# A minibinder for a YbaB/EbfC family protein

The target is a nucleoid-associated protein of the YbaB/EbfC family from Candidatus Woykebacteria, or possibly one domain of it.

Target sequence: MYDLKRKADAVKKELESEIIDVEVGGVKVRINGAQKIQKIEYSDSVDPNKLKDAINKALDESQKVAAKRMQGMMGGLSGLQDLLKG

Starting binder, 81 residues: SKKEEIAKYYLKKMLGLKKPEDMFRAFNDFLNELEKNGLLSSESAKFYKARFKEIKKKGLSSEEFKAYALAFILNILLENQ

The predicted pose of the binder on its target:
Amino acid sequence: MYDLKRKADAVKKELESEIIDVEVGGVKVRINGAQKIQKIEYSDSVDPNKLKDAINKALDESQKVAAKRMQGMMGGLSGLQDLLKG
Amino acid sequence: SKKEEIAKYYLKKMLGLKKPEDMFRAFNDFLNELEKNGLLSSESAKFYKARFKEIKKKGLSSEEFKAYALAFILNILLENQ
């Protein structure tokens, strides 16, 4: 209900503070834990497949960070389970 | 909101599930219900279904898989807010 959205927003803000940097084939991607790409660096001669690979890896790592945060909340004192108890 | 009500229902259901197969089905049901109510485009639903299917192939523990599902549901809930 109302509290769910507020708690979810708080979790999103925590995830936005988590910065992940990945590199594939000279392509560097910075992404936060909320799956928002912050920066992409690549050369003019970049292979588009390497660009794709780097972006996909960044998304995967961001999703992993978010899942780990959820896993901690499921077992923590003020976890998501407490929010959802009716 | 309707989206929040649907998300809460599936978050509570997901927390009580034990088998990854049931979690996978519940997540797809969540996306289908959002799509049916005009709260998620067909393209987005296809994208999230494909992403979660790839995560299922990783052979994660039930607890880890559930954590991914919960994270996806929350992210989708906040996407249009």

The site is mostly helical. It includes the target's N-terminal stretch from Leu4 to Leu15, a loop around Ala34, a stretch from Asp60 to Met74, and Leu80 and Leu84 near the C-terminus. The binder faces it with helices 1, 3 and 4.

All structures and binding outcomes here are computed predictions, not laboratory measurements. Each step makes a change to the current lead, initially the starting binder, and is compared with it.

## Binder helices 3 and 4

Step 1 puts phenylalanine in place of Arg51 on binder helix 3, and the design ranks far worse. The arginine forms a salt bridge with target Asp60 and a hydrogen bond to Gln63. Phenylalanine can form neither, which may be why the variant cannot be placed reliably on the target. Arg51 stays.

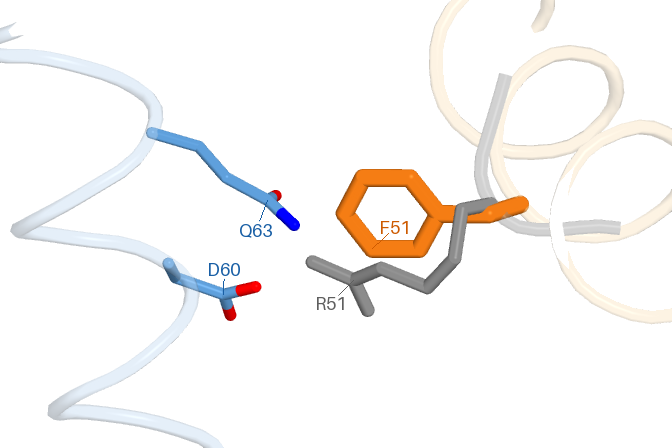
Phenylalanine in place of Arg51, overlaid on the earlier pose near target Asp60 and Gln63, with the old side chain gray, the new one orange and target residues blue. Dashes in these pictures mark polar contacts in a single prediction; the text follows the consensus of the predictions, so the two can differ.

Step 2, leucine in place of Ala67 on binder helix 4, is strongly disfavored by the calculation. The alanine lies against the target's own Ala67, Met70 and Gln71, whereas the leucine variant has no dependable binding position. There is probably too little room for the larger side chain, and alanine is kept.

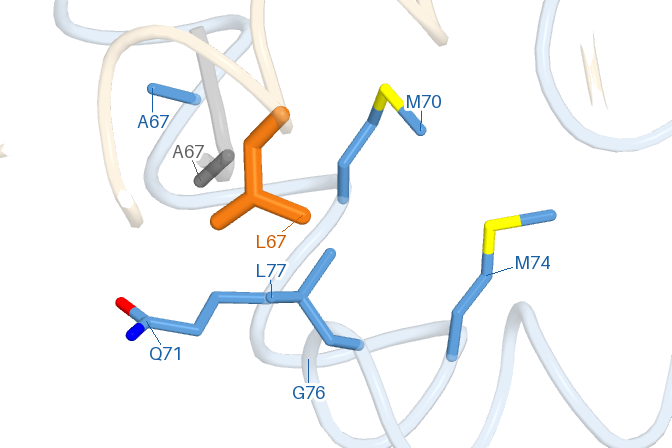
Leucine in place of binder Ala67, with target Ala67, Met70, Gln71 and Met74.

In step 3, phenylalanine in place of Leu77 on binder helix 4 is predicted to boost binding. Leucine touches target Leu4, while the ring also reaches Lys5 and Ala8, so the gain plausibly comes from covering more of that helix. Phe77 joins the current lead.

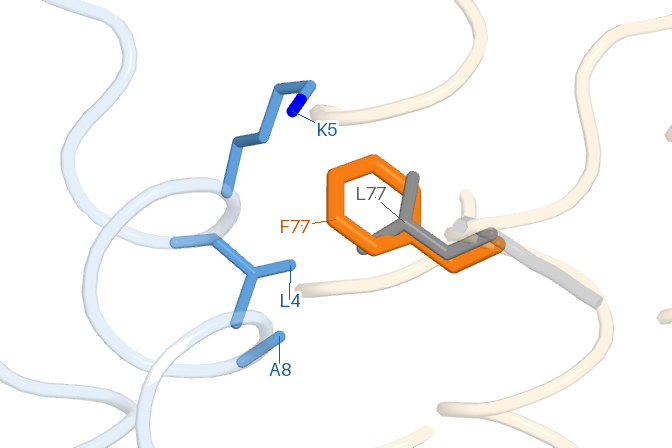
Phenylalanine in place of binder Leu77, with target Leu4, Lys5 and Ala8.

Step 4 puts phenylalanine in place of Asn75 on the same binder helix and ranks far better. Asparagine only grazes target Gln35. The ring settles against target Leu15, Ala34 and Ala66, and binder Leu74 gains contact with target Ala8. Phenylalanine appears to fill a nonpolar hollow that the small polar residue leaves open, and it is carried forward.

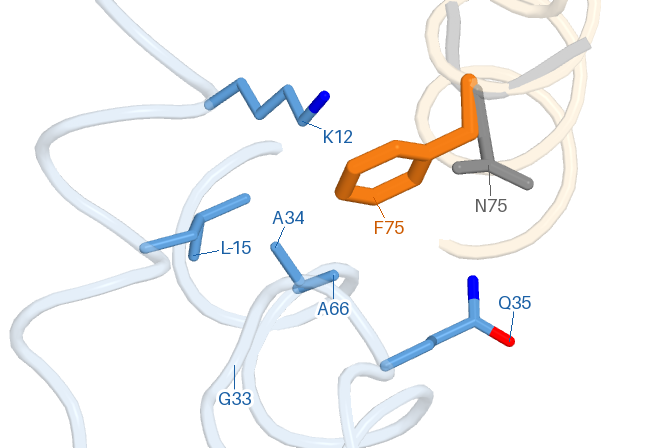
Phenylalanine in place of Asn75, with target Leu15, Ala34, Gln35 and Ala66.

## Binder helix 1 and the patch around target Gln63

Step 5, arginine in place of Lys12 on binder helix 1, ranks about the same. Lysine just brushes target Leu84, while arginine rests on it and hydrogen bonds to its backbone. A bond so near the end of the chain may be too exposed or mobile to add much. The current lead keeps lysine.

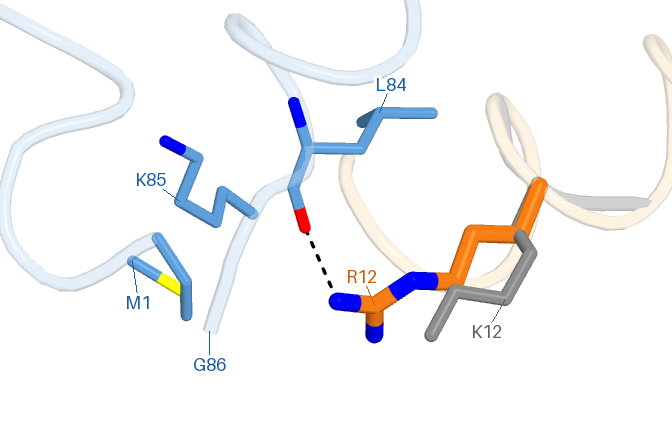
Arginine in place of binder Lys12, with target Met1, Leu84, Lys85 and Gly86.

In step 6, tryptophan in place of Tyr68 on binder helix 4 is favored by the calculation. Both rings lie against target Gln63, Lys64 and Ala67. Elsewhere, binder Lys58 gains a salt bridge with target Asp60, and binder Lys12 closes onto target Leu84. The benefit could come from the broader ring, these added contacts, or both. Trp68 is carried forward with Phe75 and Phe77.

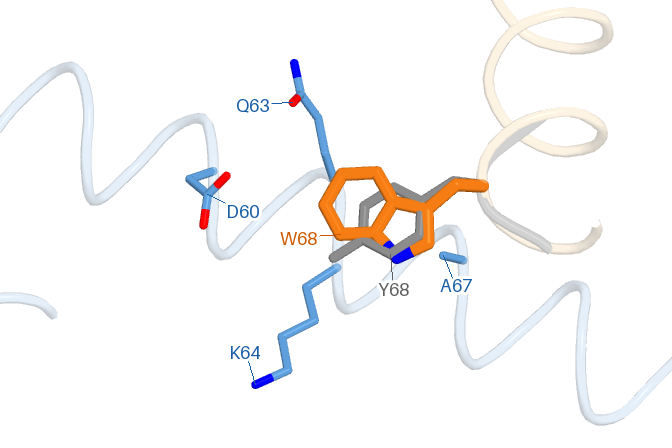
Tryptophan in place of Tyr68, with target Asp60, Gln63, Lys64 and Ala67.

Step 7 puts isoleucine in place of Lys8 on binder helix 1 and leaves predicted binding essentially unchanged. Isoleucine keeps the lysine's contact with target Leu4 and adds Tyr2. The lysine's hydrocarbon stem may already supply what this spot needs, and it stays.

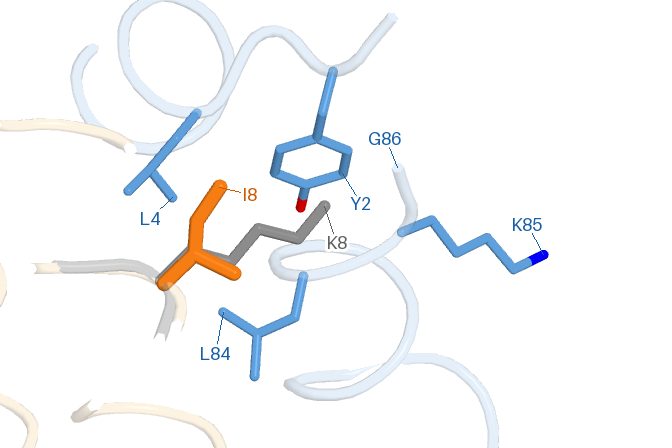
Isoleucine in place of Lys8, with target Tyr2, Leu4 and Leu84.

Step 8, isoleucine in place of binder Arg51, is predicted to diminish binding sharply. No trustworthy arrangement of the complex emerges. A short, branched hydrocarbon cannot reproduce the arginine's bonds to target Asp60 and Gln63, which is the likely cause. The change is dropped.

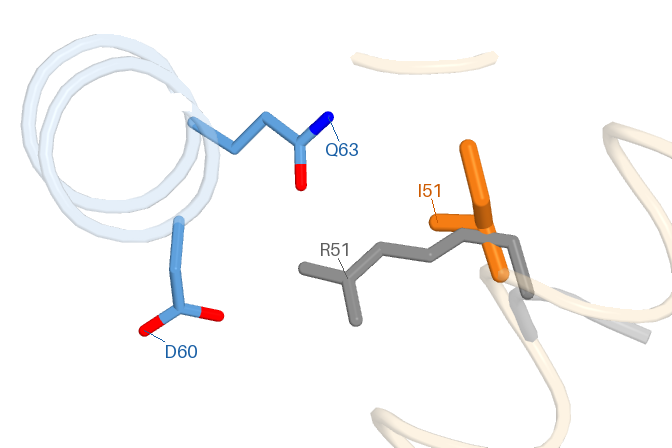
Isoleucine in place of Arg51, overlaid on the earlier pose, with target Asp60 and Gln63.

With threonine in place of Ala7 on binder helix 1, step 9 ranks about level with the current lead. Alanine hardly reaches target Leu4, and threonine makes fuller contact. Other binder residues already surround that leucine, so more coverage may be redundant. Ala7 remains.

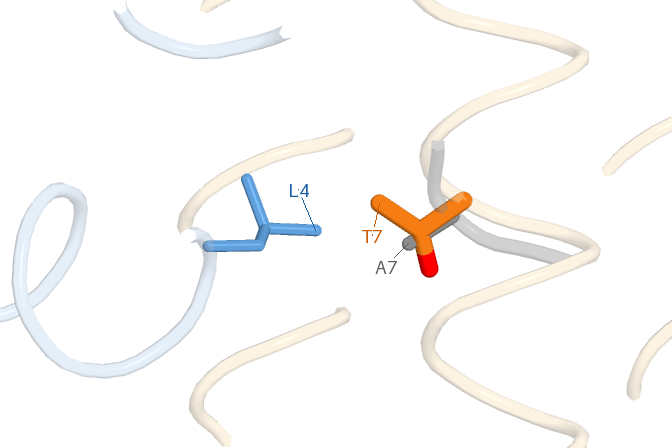
Threonine in place of Ala7, with target Leu4.

Step 10 puts valine in place of binder Arg51 and ranks far worse. The binder's position again becomes uncertain, presumably because valine has neither the charge to pair with target Asp60 nor a side-chain donor for Gln63. Arginine is retained.

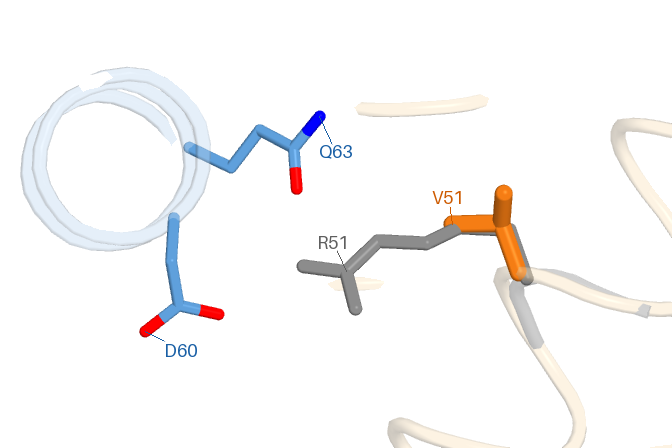
Valine in place of Arg51, overlaid on the earlier pose, with target Asp60 and Gln63.

In step 11, asparagine in place of Leu11 on binder helix 1 is heavily disfavored by the calculation. Leucine presses against target Leu4 and Leu84, which asparagine only skims. Farther away, binder Lys58 loses its salt bridge to target Asp60, binder Glu63 leaves target Met74, and the Ala67 residues of the two chains part. This suggests that the leucine's hydrophobic link between the target's ends helps seat the whole binder. Leu11 stays.

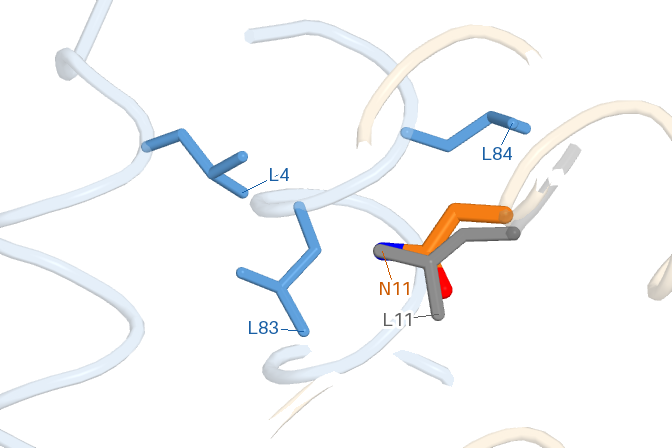
Asparagine in place of Leu11, with target Leu4, Leu83 and Leu84.

Step 12 again puts arginine in place of binder Lys12, now alongside Trp68, and the ranking is much the same. Lysine already contacts target Leu84 in this design. Arginine keeps that contact and adds the backbone hydrogen bond, to no evident advantage, so it is not kept.

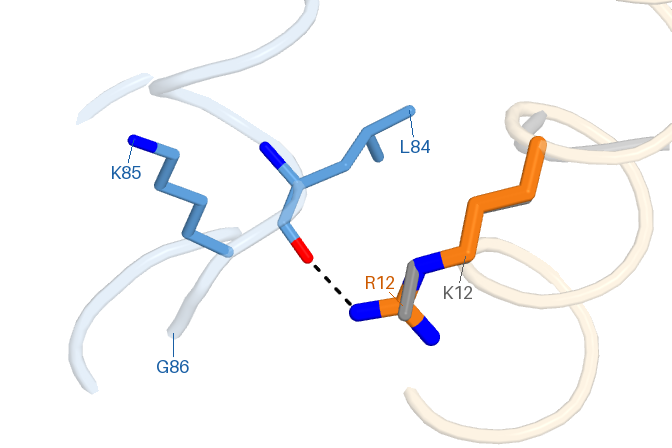
Arginine in place of binder Lys12, with target Leu84, Lys85 and Gly86.

Step 13, methionine in place of binder Lys8, is roughly neutral in the calculation. Where lysine meets target Leu4, methionine also reaches Met1 and Leu84. As with isoleucine, extra contact near the target's chain ends seems to be worth little from this position. The current lead is unchanged.

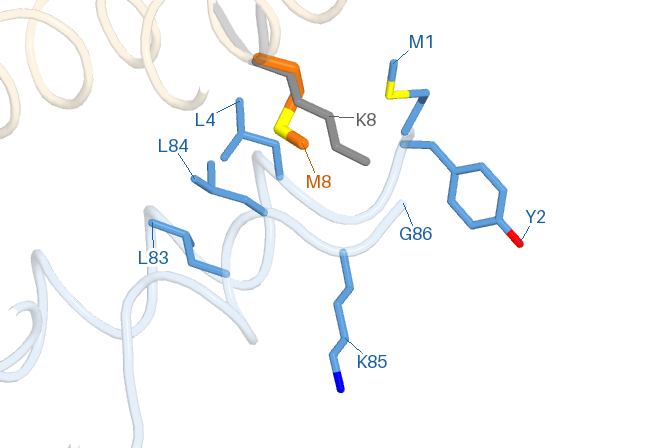
Methionine in place of Lys8, with target Met1, Tyr2, Leu4 and Leu84.

## Along binder helix 4 and across to helix 3

Step 14 puts valine in place of Leu78 on binder helix 4 and is predicted to diminish binding greatly. Leucine lies against target Ala8 and Lys12, while the valine variant has no reliable placement. Valine's shorter reach and poorer fit to a helical backbone could both contribute. Leu78 is kept.

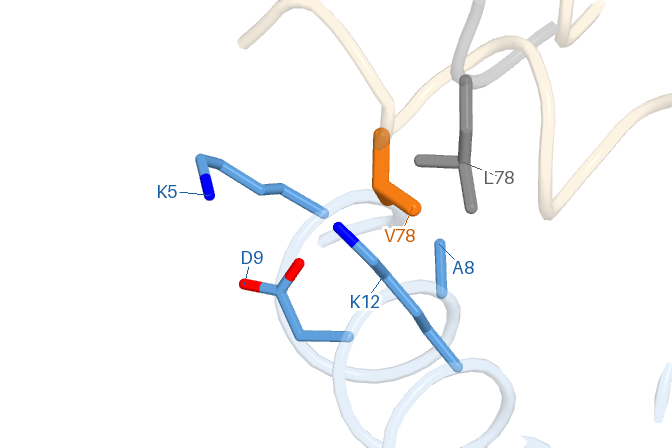
Valine in place of Leu78, with target Lys5, Ala8, Asp9 and Lys12.

In step 15, methionine in place of binder Arg51 ranks far worse, and the geometry of the complex is left in doubt. Methionine is long and flexible but uncharged, so reach alone appears unable to replace the polar bonds to target Asp60 and Gln63. Arg51 remains.

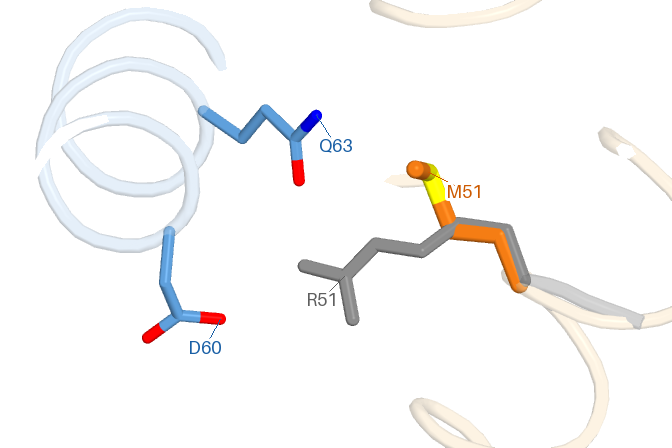
Methionine in place of Arg51, overlaid on the earlier pose, with target Asp60 and Gln63.

Step 16, histidine in place of Phe72 on binder helix 4, is strongly disfavored by the calculation. Phenylalanine rests on target Gln63, whereas histidine hydrogen bonds to Gln35. Binder Leu78 gains contact with target Lys5 and Asp9, but binder Glu63 and Lys66 lose target Met74, and binder Trp68 loses target Lys64. The helix seems to shift, giving up packing that the new bond does not repay. Phe72 stays.

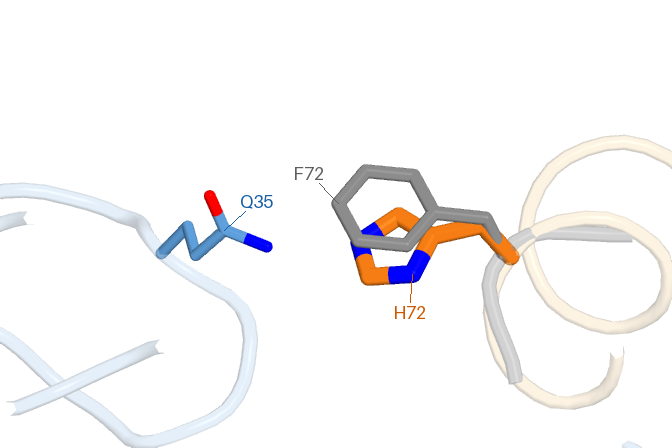
Histidine in place of Phe72, with the old binder overlaid on the new pose, beside target Gln35.

## The whole interface

The best design is the one from step 6, with tryptophan in place of Tyr68 and phenylalanine in place of both Asn75 and Leu77. It ranks far better than the starting binder, and its interface is predicted with confidence.

Final sequence: SKKEEIAKYYLKKMLGLKKPEDMFRAFNDFLNELEKNGLLSSESAKFYKARFKEIKKKGLSSEEFKAWALAFILFIFLENQ

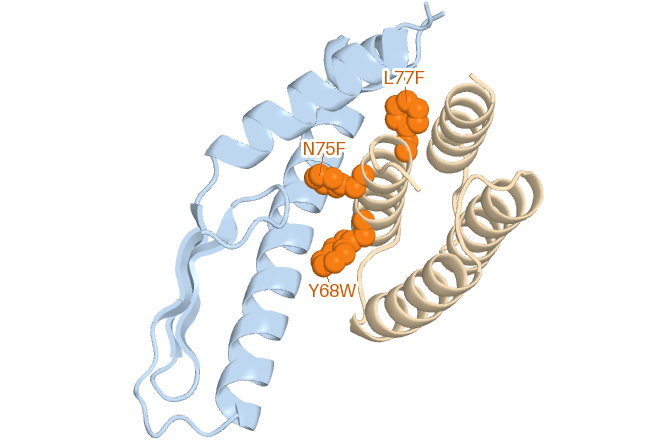
The final complex, with the target pale blue, the binder pale orange and the side chains that differ from the start as orange spheres.

The predictions favor a broad nonpolar face on binder helix 4. The largest gain comes from Phe75 against target Leu15 and Ala34, with further gains from aromatic Phe77 on the N-terminal helix and Trp68 over target Gln63 and Lys64. They also favor keeping the binder's small Ala67, its nonpolar ring at Phe72, and its leucines at 11 and 78. Beside this face, they favor the long, positively charged Arg51, paired with target Asp60 and Gln63.

The changes to avoid, by these predictions, are nonpolar replacements at binder position 51, added bulk at 67, polar replacements at 11 or 72, and a shorter, branched side chain at 78. The extra contacts tried from binder positions 7, 8 and 12 leave predicted binding about where it is.